Mutating a nanobody against a Halanaerobium helix-turn-helix protein

The target was a helix-turn-helix protein from Halanaerobium, or possibly one domain of it.

Target sequence: MIPRQISVEDGMQECLRIGMKNRILYGLIYAEEIPMSIMADKLGVHPAEISRWCCEGKIPDKEVRKKIADYFKLPEQIIFWESNL

Starting nanobody, numbered sequentially along the chain: EVQLVESGGGLVQPGGSLRLSCTASGMISEILLMGWYRQAPGNQRELAATINSDGRTLYADSVKGRFTISRDKNTVYLQMNSLKPEDTAVYYCHLLPVGPGGRYGYYWGQGTQVTVSS

This is the structural model for those sequences.
């Protein structure tokens, strides 16, 4: 049995109700329609970090920002506009 | 659902101009990003130009000064001047909207061919 996986939306329920600090990044990740654990694996991070980026507007370090930019084919400055990068 | 309709591609000579347009329709409350990617044969898809909700624009270095992106409501335009053979590609509209109730999405057009050749 494959364990049930948590969607990006489910992992960020509280932020969705209050408001996200980085809606661009959230929307890009949401549109992938994959579990949060799979997205975290692709980016080489813990799922909690993804929540911090989207919900709290945390700006990840340079290497992680480059991975995100490469994955979505968008420059970092666009992806993190709402986080004031 | 949300739909994108693209137009404006074609064949032009080097130095020529084309204007692409892309209109988003459907249930959209806000547009976070809207713009254009392109993909040349054998290459990866790359950003050409995009515009955010605040009207801030970003261009690939290869098109800066020659391409101008603008938006009027749910329609984005890409004015392409001084076209070069290297600009030959399929141009895809992209849209990152927020719908009513805070529903997010990311949408792509079907693409329009731009060919710059003698």
């Amino acid at each position: 049995m494959i364990p049930r996986q948590i969607s990006v939306e489910d992992g960020m329920q509280e932020c969705l109700r209050i408001g996200m600090k980085n809606r661009i990044l959230y929307g890009l990740i949401y549109a992938e329609e994959i579990p949060m654990s799979i997205m975290a694996d692709k980016l080489g991070v813990h799922p909690a970090e993804i929540s911090r980026w989207c919900c709290e507007g945390k700006i990840p370090d340079k290497e992680v920002r480059k991975k995100i930019a490469d994955y979505f084919k968008l420059p970092e400055q666009i992806i993190f506009w709402e986080s004031n990068l | 659902e949300v739909q994108l309709v693209e137009s404006g591609g074609g064949l032009v000579q080097p130095g020529g101009s084309l204007r692409l347009s892309c209109t988003a329709s459907g249930m959209i409350s806000e547009i976070l990003l809207m713009g254009w990617y392109r993909q040349a044969p054998g290459n990866q898809r790359e950003l050409a130009a995009t515009i955010n909700s605040d009207g801030r624009t970003l261009y690939a270095d290869s098109v800066k000064g020659r391409f101008t992106i603008s938006r009027d409501k749910n329609t984005v335009y890409l004015q392409m001047n001084s076209l070069k053979p290297e600009d030959t590609a399929v141009y895809y509209c992209h849209l990152l909207p927020v719908g009513p109730g805070g529903r997010y999405g990311y949408y792509w057009g079907q693409g329009t061919q731009v060919t710059v050749s003698s």

All structures and changes in binding described here were computed, and none was checked by experiment.

The first trial combined T50I in CDR2 with L96Y in CDR3, and scored far below the parent, the best design so far. Ile50 lay against target Ile78, as the threonine had. Leu96 had packed against Ile24, Gly27 and Leu28 of a target helix, whereas Tyr96 kept only Gly27. A new hydrogen bond from binder Arg103 to target Tyr30 did not compensate. The lost packing suggested a poorly fitting ring, although either mutation could have contributed.

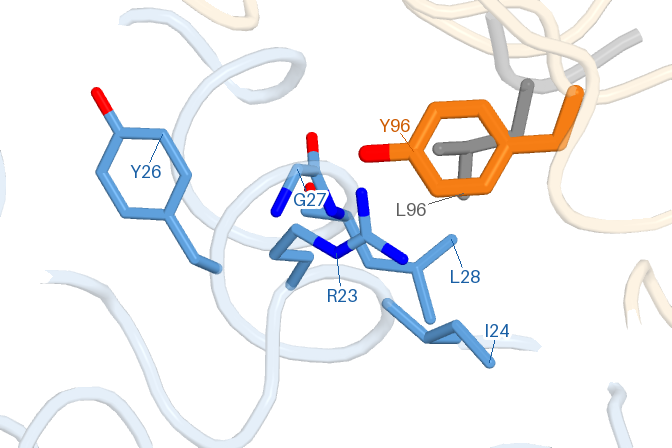
L96Y beside target Ile24, Gly27 and Leu28, with the old side chain in gray, the new one in orange and target residues in blue. Each close-up shows one of several predicted models, with close polar atoms joined by dashes; the text counts only contacts that most of the models share.

With N52S in CDR2 and L96V, the modelled interface deteriorated. Ser52 preserved the asparagine's contact with target Trp81, but Val96 reached only Ile24, probably because valine is a carbon shorter than leucine. In the framework, binder Tyr37 also lost its hydrogen bond to the backbone of target Lys73.

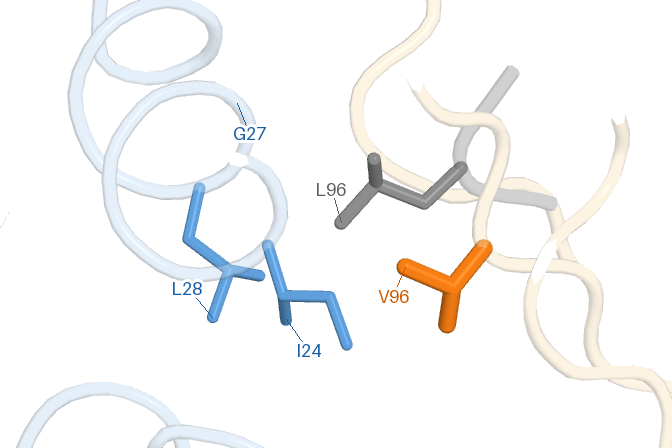
L96V with target Ile24, Gly27 and Leu28.

The CDR1 mutation L32F was predicted to be very harmful. Leu32 had rested on target Arg23 and Ile24, while the phenylalanine touched only Arg23. The salt bridge between binder Glu30 and Arg23 disappeared, as did the packing of binder Tyr104 on that arginine. The larger ring may have disturbed a side chain that several binder residues shared.

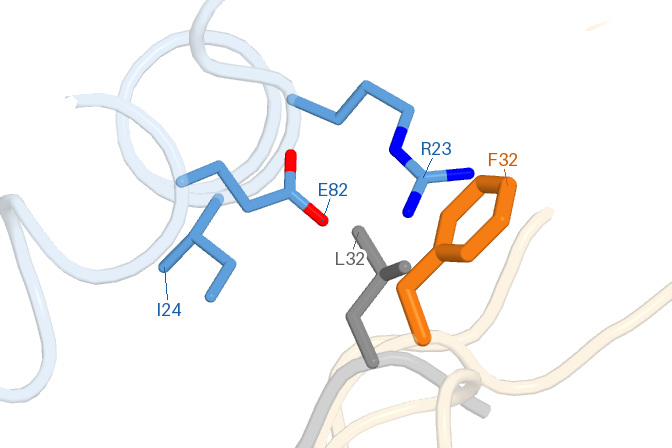
L32F with target Arg23, Ile24 and Glu82.

Tried alone, L96Y scored far below the parent. This time the tyrosine formed hydrogen bonds to the target backbone at Ile24, Gly27 and Leu28, but gave up the leucine's packing on Leu28. Helical backbone groups usually have hydrogen-bond partners already, so these bonds may have been worth less than a close nonpolar fit. The mutation was thus damaging even without T50I.

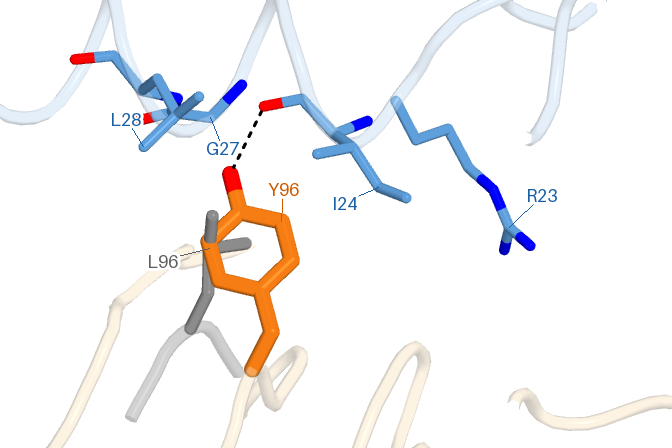
L96Y with target Arg23, Ile24, Gly27 and Leu28.

The next trial paired R56N in CDR2 with Y104F in CDR3. The modelled interface improved, and this design became the parent. Arg56 had packed on target Trp81, which Asn56 only grazed. Phe104 retained the tyrosine's contacts with target Tyr26, Gly27 and Tyr30, though not Arg23, and framework Leu47 gained contact with target Ile78. Removing a hydroxyl may have suited this largely nonpolar patch, but the benefit could not be assigned to either mutation.

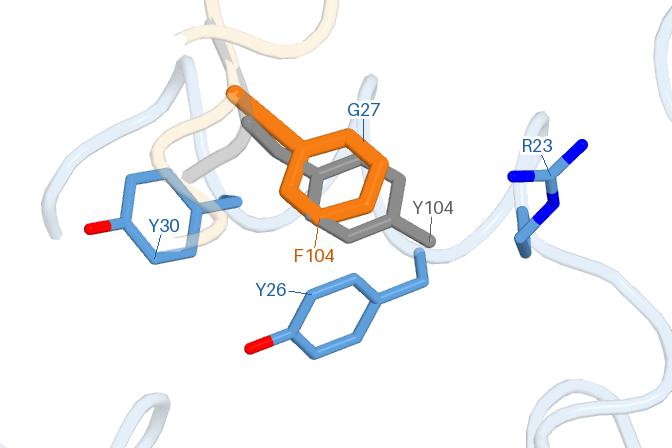
Y104F with target Arg23, Tyr26, Gly27 and Tyr30.

N52M was predicted to be harmless but offered no gain, and the parent was kept. Methionine packed on target Trp81 as asparagine had, and binder Asp54 acquired a hydrogen bond to that tryptophan. Binder Leu33 and Leu58, however, lost touch with it. The contacts around the ring seemed to have been exchanged for others of similar value.

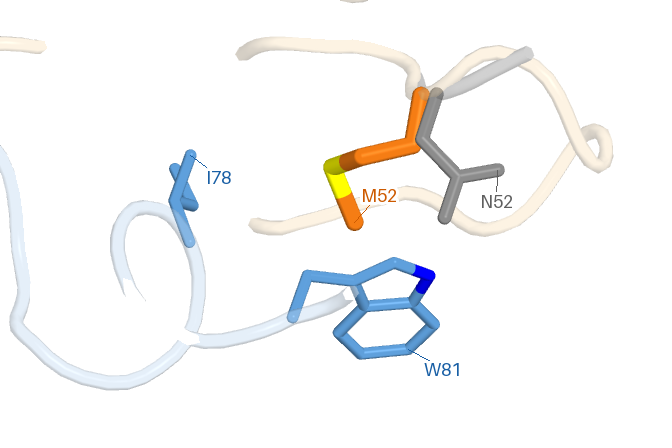
N52M with target Ile78 and Trp81.

T50L together with F104I scored far below the parent. Thr50 had contacted target Ile78 and Phe104 had covered Tyr26, Gly27 and Tyr30, but the variant could not be placed reliably on the target, so its contacts were unknown. Losing the flat aromatic ring was a plausible cause, although extra bulk at position 50 could not be excluded.

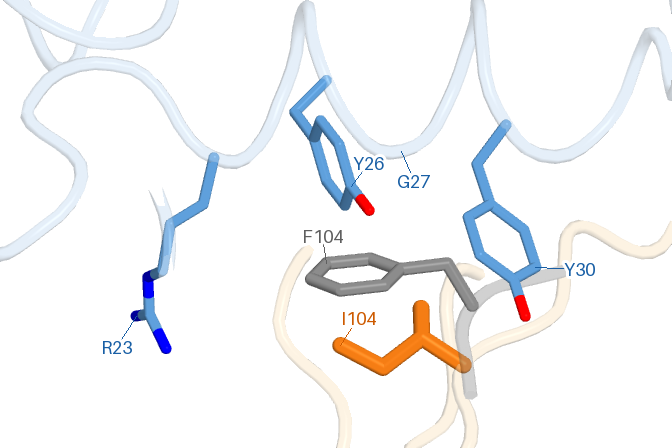
F104I, laid onto the earlier design's pose, with target Arg23, Tyr26, Gly27 and Tyr30.

The single mutation L96S was predicted to be severely harmful. Again the model settled on no trustworthy binding arrangement. A small, polar serine would be expected to leave the space against target Ile24, Gly27 and Leu28 poorly filled. Taken with the tyrosine result, this suggested that position 96 needed both the size and the nonpolar character of leucine.

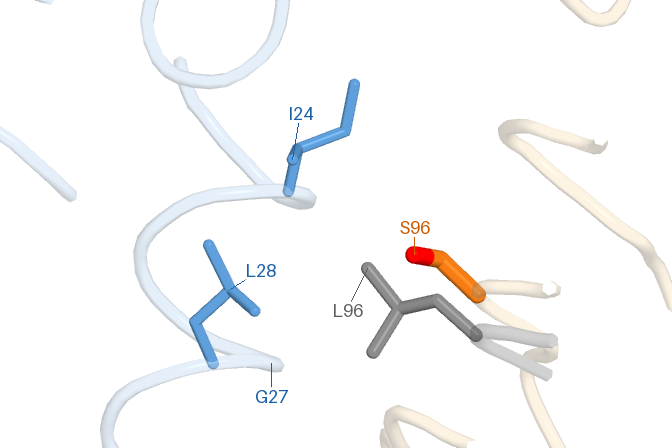
L96S with target Ile24, Gly27 and Leu28.

When F104L was introduced, the modelled interface deteriorated sharply. Leucine still packed on target Tyr26 and Gly27 but no longer reached Tyr30. Glycine leaves a shallow hollow on a helix, and a phenyl ring can lie across it while meeting the aromatic residues nearby. Hydrophobicity alone was apparently insufficient here.

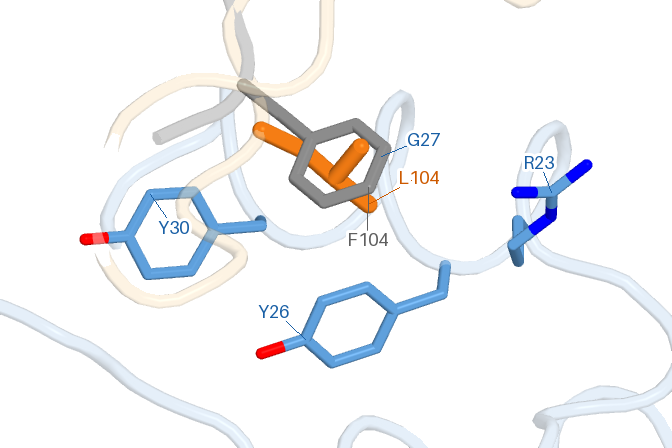
F104L with target Arg23, Tyr26, Gly27 and Tyr30.

H94M, at the base of CDR3, scored far below the parent. Histidine and methionine each made only marginal contact with target Leu74, while binder Leu33 lost its packing on target Ile24. The direct contacts did not explain so large an effect. His94 may have helped to hold neighboring binder side chains in place.

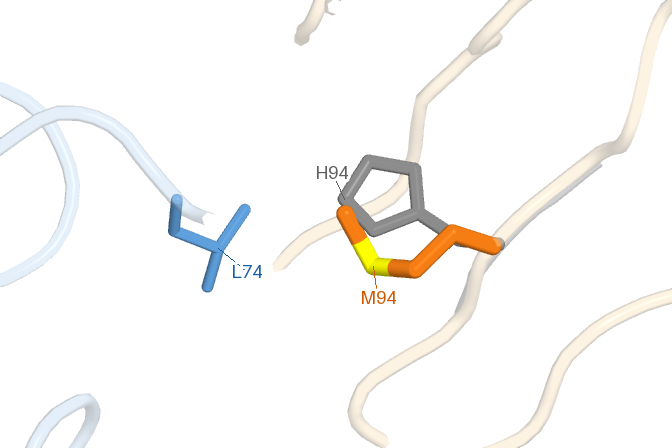
H94M with target Leu74.

The combination of L32R and L96V was predicted to be strongly harmful. Arg32 kept the leucine's packing on target Arg23 and Ile24 and formed a salt bridge with Glu82, but it also brought a positive charge close to Arg23. Val96 only brushed target Ile24 and Leu28. The nanobody shifted, and its Phe104 came away from target Tyr26 and Tyr30. Charge repulsion and looser packing could both have outweighed the new salt bridge.

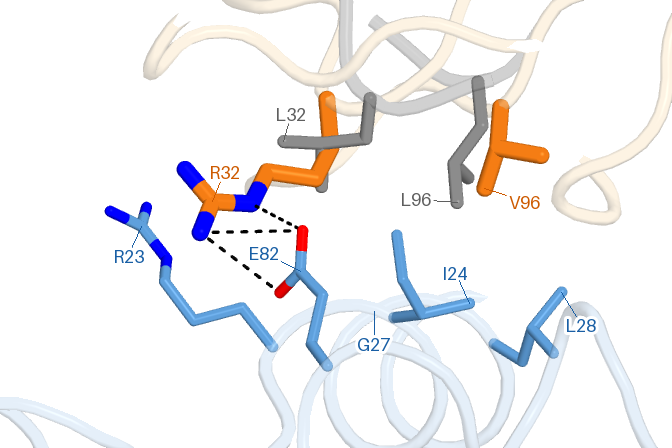
L32R and L96V with target Arg23, Ile24, Gly27, Leu28 and Glu82.

L58Y in CDR2 was predicted to be helpful and was carried forward into a new parent. Leu58 had been touching target Ile78 and Trp81, and the tyrosine kept both while extending to Pro75. Binder Leu47 gained contact with target Leu74, although binder Thr50 lost Ile78. Aromatic rings often pack well against proline and tryptophan, and this surface appeared to have room for one.

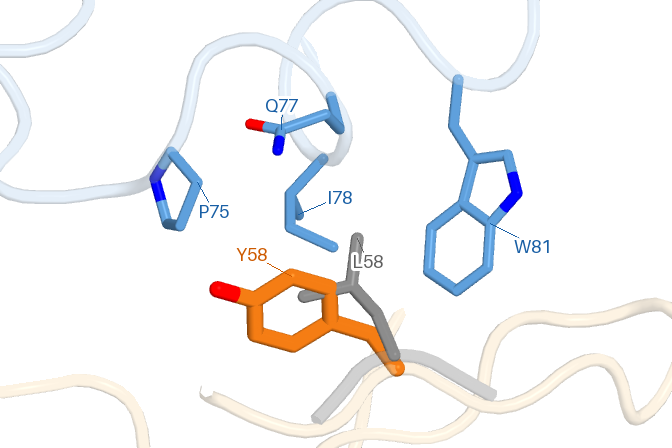
L58Y with target Pro75, Gln77, Ile78 and Trp81.

A design carrying E30D in CDR1 and P100R in CDR3 scored about level with the parent and was not adopted. Aspartate maintained the glutamate's salt bridge with target Arg23, suggesting that the charge mattered more than the side chain's length. Neither proline nor arginine at position 100 touched the target consistently. Binder Phe104 picked up target Leu16, with no net benefit.

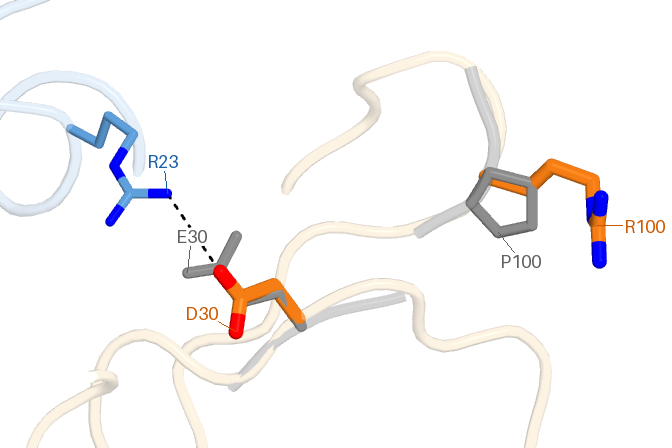
E30D and P100R with target Arg23.

P100R was then combined with its CDR3 neighbor G99F. This design scored above the parent and replaced it. Neither position made a persistent target contact before or after, and the only contact change was a loss, between binder Phe104 and target Arg23, so the contacts did not account for the gain. Replacing glycine and proline could have altered the loop's preferred shape, but neither mutation was tested alone.

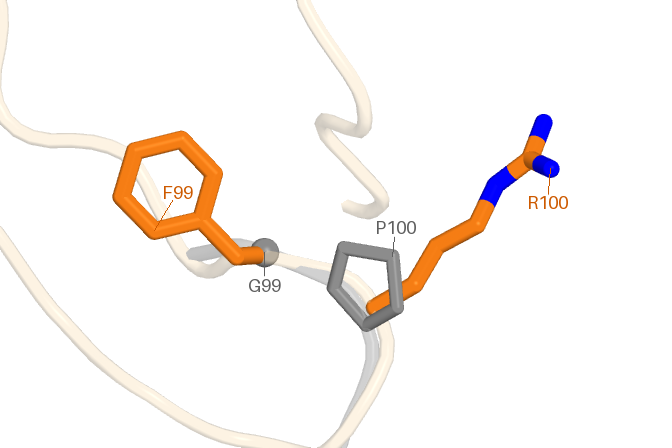
G99F and P100R, with no target residue close enough to be drawn.

Introducing T57L in CDR2 along with F104D was predicted to be harmful. Position 57 remained at the fringe of target Trp81. Whereas Phe104 had packed on target Leu16, Tyr26, Gly27 and Tyr30, aspartate scarcely reached Tyr30, and the salt bridge from binder Glu30 to target Arg23 was lost. Binder Phe99 gained contact with target Tyr26. A short, charged side chain on this nonpolar patch was the likelier cause of the decline.

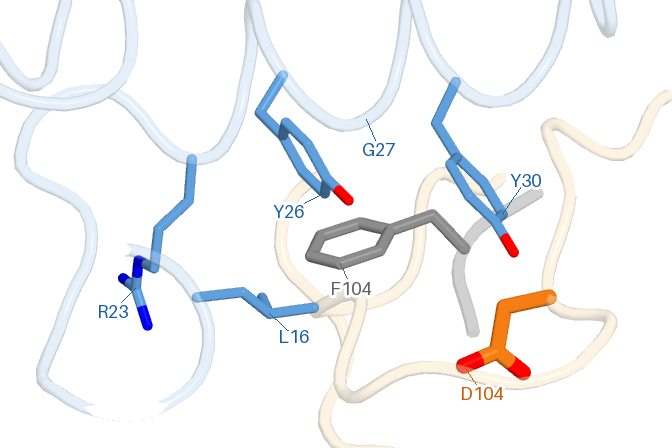
F104D with target Leu16, Arg23, Tyr26, Gly27 and Tyr30.

With L32Y and Y58W, the modelled interface deteriorated greatly. Like phenylalanine before it, Tyr32 kept target Arg23 but lost Ile24. Trp58 retained target Ile78 and Trp81 and touched Pro75 instead of Gln77, which Tyr58 contacted in this parent. Binder Leu47 lost target Leu74. The resemblance to L32F pointed toward position 32, leaving the effect of tryptophan uncertain.

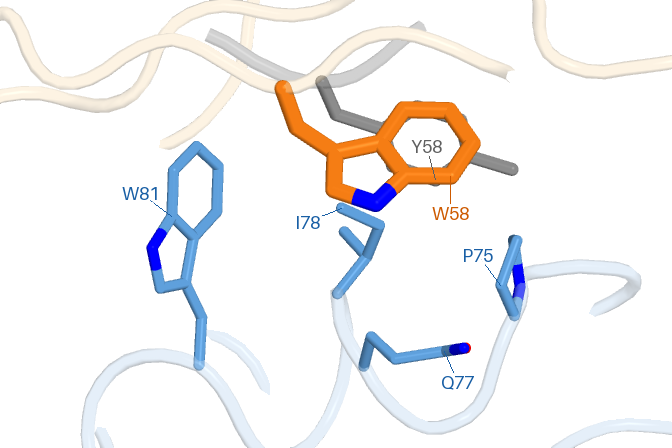
Y58W with target Pro75, Gln77, Ile78 and Trp81.

S53T in CDR2 was predicted to be harmless, with no advantage over the parent, which stayed in place. Serine had made only glancing contact with target Arg23 and Glu82, and threonine just skimmed Arg23. At the edge of the interface, the added methyl group apparently had little to pack against.

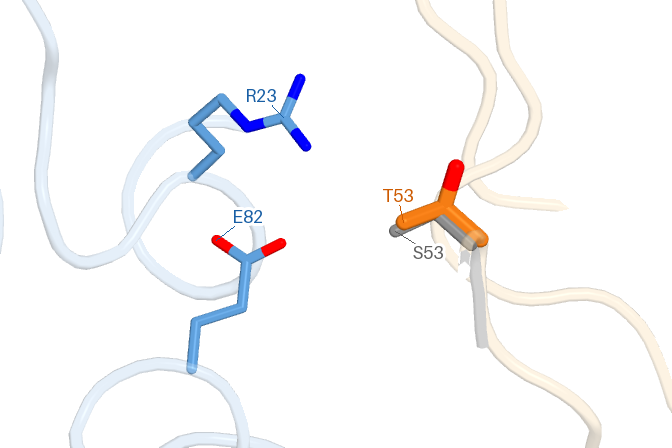
S53T with target Arg23 and Glu82.

The pair E30Y and R103W, the latter in CDR3, scored below the parent. The tyrosine at binder position 30 could not replace the salt bridge with target Arg23 and hardly touched that residue. Trp103 packed on target Tyr30 as the arginine had, while framework Arg45 lost contact with target Lys73. Removal of the negative charge was a reasonable explanation, though it was not isolated.

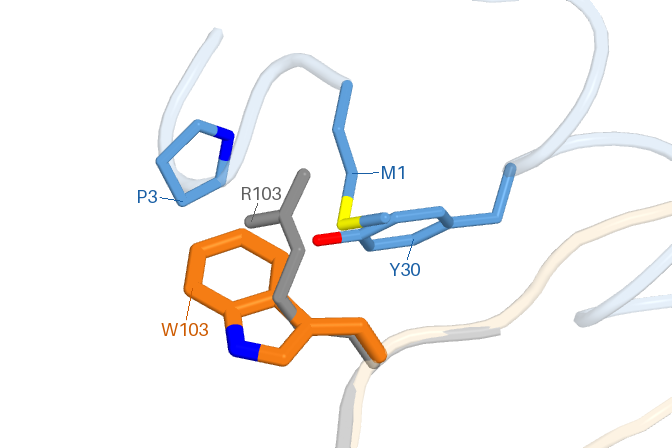
R103W with target Met1, Pro3 and Tyr30.

N56I combined with L96Y was predicted to be very harmful. Ile56 packed on target Trp81, as Asn56 did in this parent. Tyr96 formed hydrogen bonds to the backbone of target Gly27 and Leu28 but lost the leucine's packing on Ile24 and Leu28. Binder Tyr58 also lost target Trp81, and binder Phe104 lost target Tyr30. As before, tyrosine seemed to fit poorly at position 96.

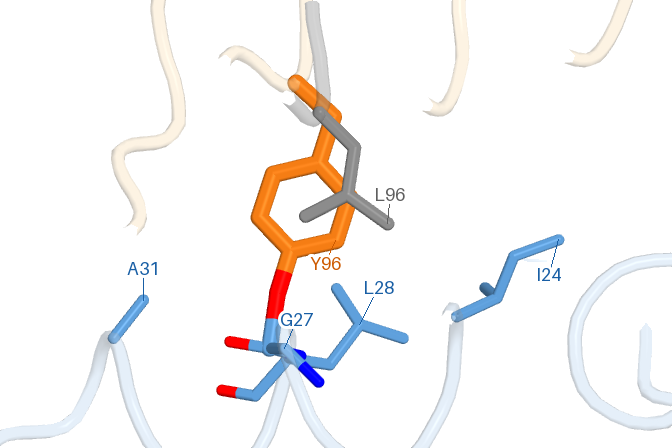
L96Y with target Ile24, Gly27, Leu28 and Ala31.

The best design overall was the parent established by G99F and P100R, which also carried R56N, L58Y and Y104F. It scored far above the starting nanobody, and its interface was modelled with confidence.

Final sequence: EVQLVESGGGLVQPGGSLRLSCTASGMISEILLMGWYRQAPGNQRELAATINSDGNTYYADSVKGRFTISRDKNTVYLQMNSLKPEDTAVYYCHLLPVFRGGRFGYYWGQGTQVTVSS

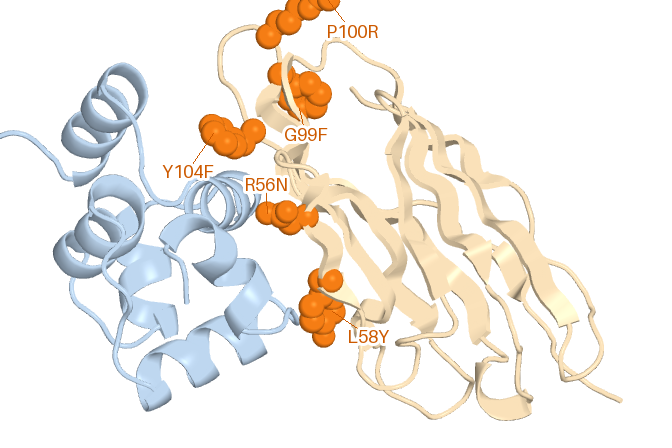
The final complex, with the target in pale blue, the binder in pale orange and the side chains that differ from the start as orange spheres.

The predictions favored close, mostly nonpolar packing on the target helix running from Arg23 to Tyr30. Binder position 96 did best as leucine against Ile24, Gly27 and Leu28, with binder Tyr106 also on Leu28. Position 104 favored an aromatic ring, phenylalanine in the best design, over target Leu16, Tyr26, Gly27 and Tyr30. Leucine was preferred at binder position 32, against target Arg23 and Ile24, and an acidic residue at binder position 30 to pair with Arg23.

On the target surface from Lys73 to Trp81, the predictions favored tyrosine at binder position 58 against Ile78 and Trp81. Binder Leu33 and Leu47 added nonpolar packing there, and Tyr37 bonded to the Lys73 backbone, although these residues were never varied. Binder positions 52 and 53 tolerated the single substitutions tried, while Phe99 and Arg100 were favored as a pair without steady target contact.

The models argued against tyrosine or smaller side chains at binder position 96, nonaromatic residues at 104, aromatic or positively charged residues at 32, loss of the acid at 30, and methionine in place of His94, with some of these inferred only from paired mutations. New hydrogen bonds or salt bridges did not rescue designs that had lost the central nonpolar packing.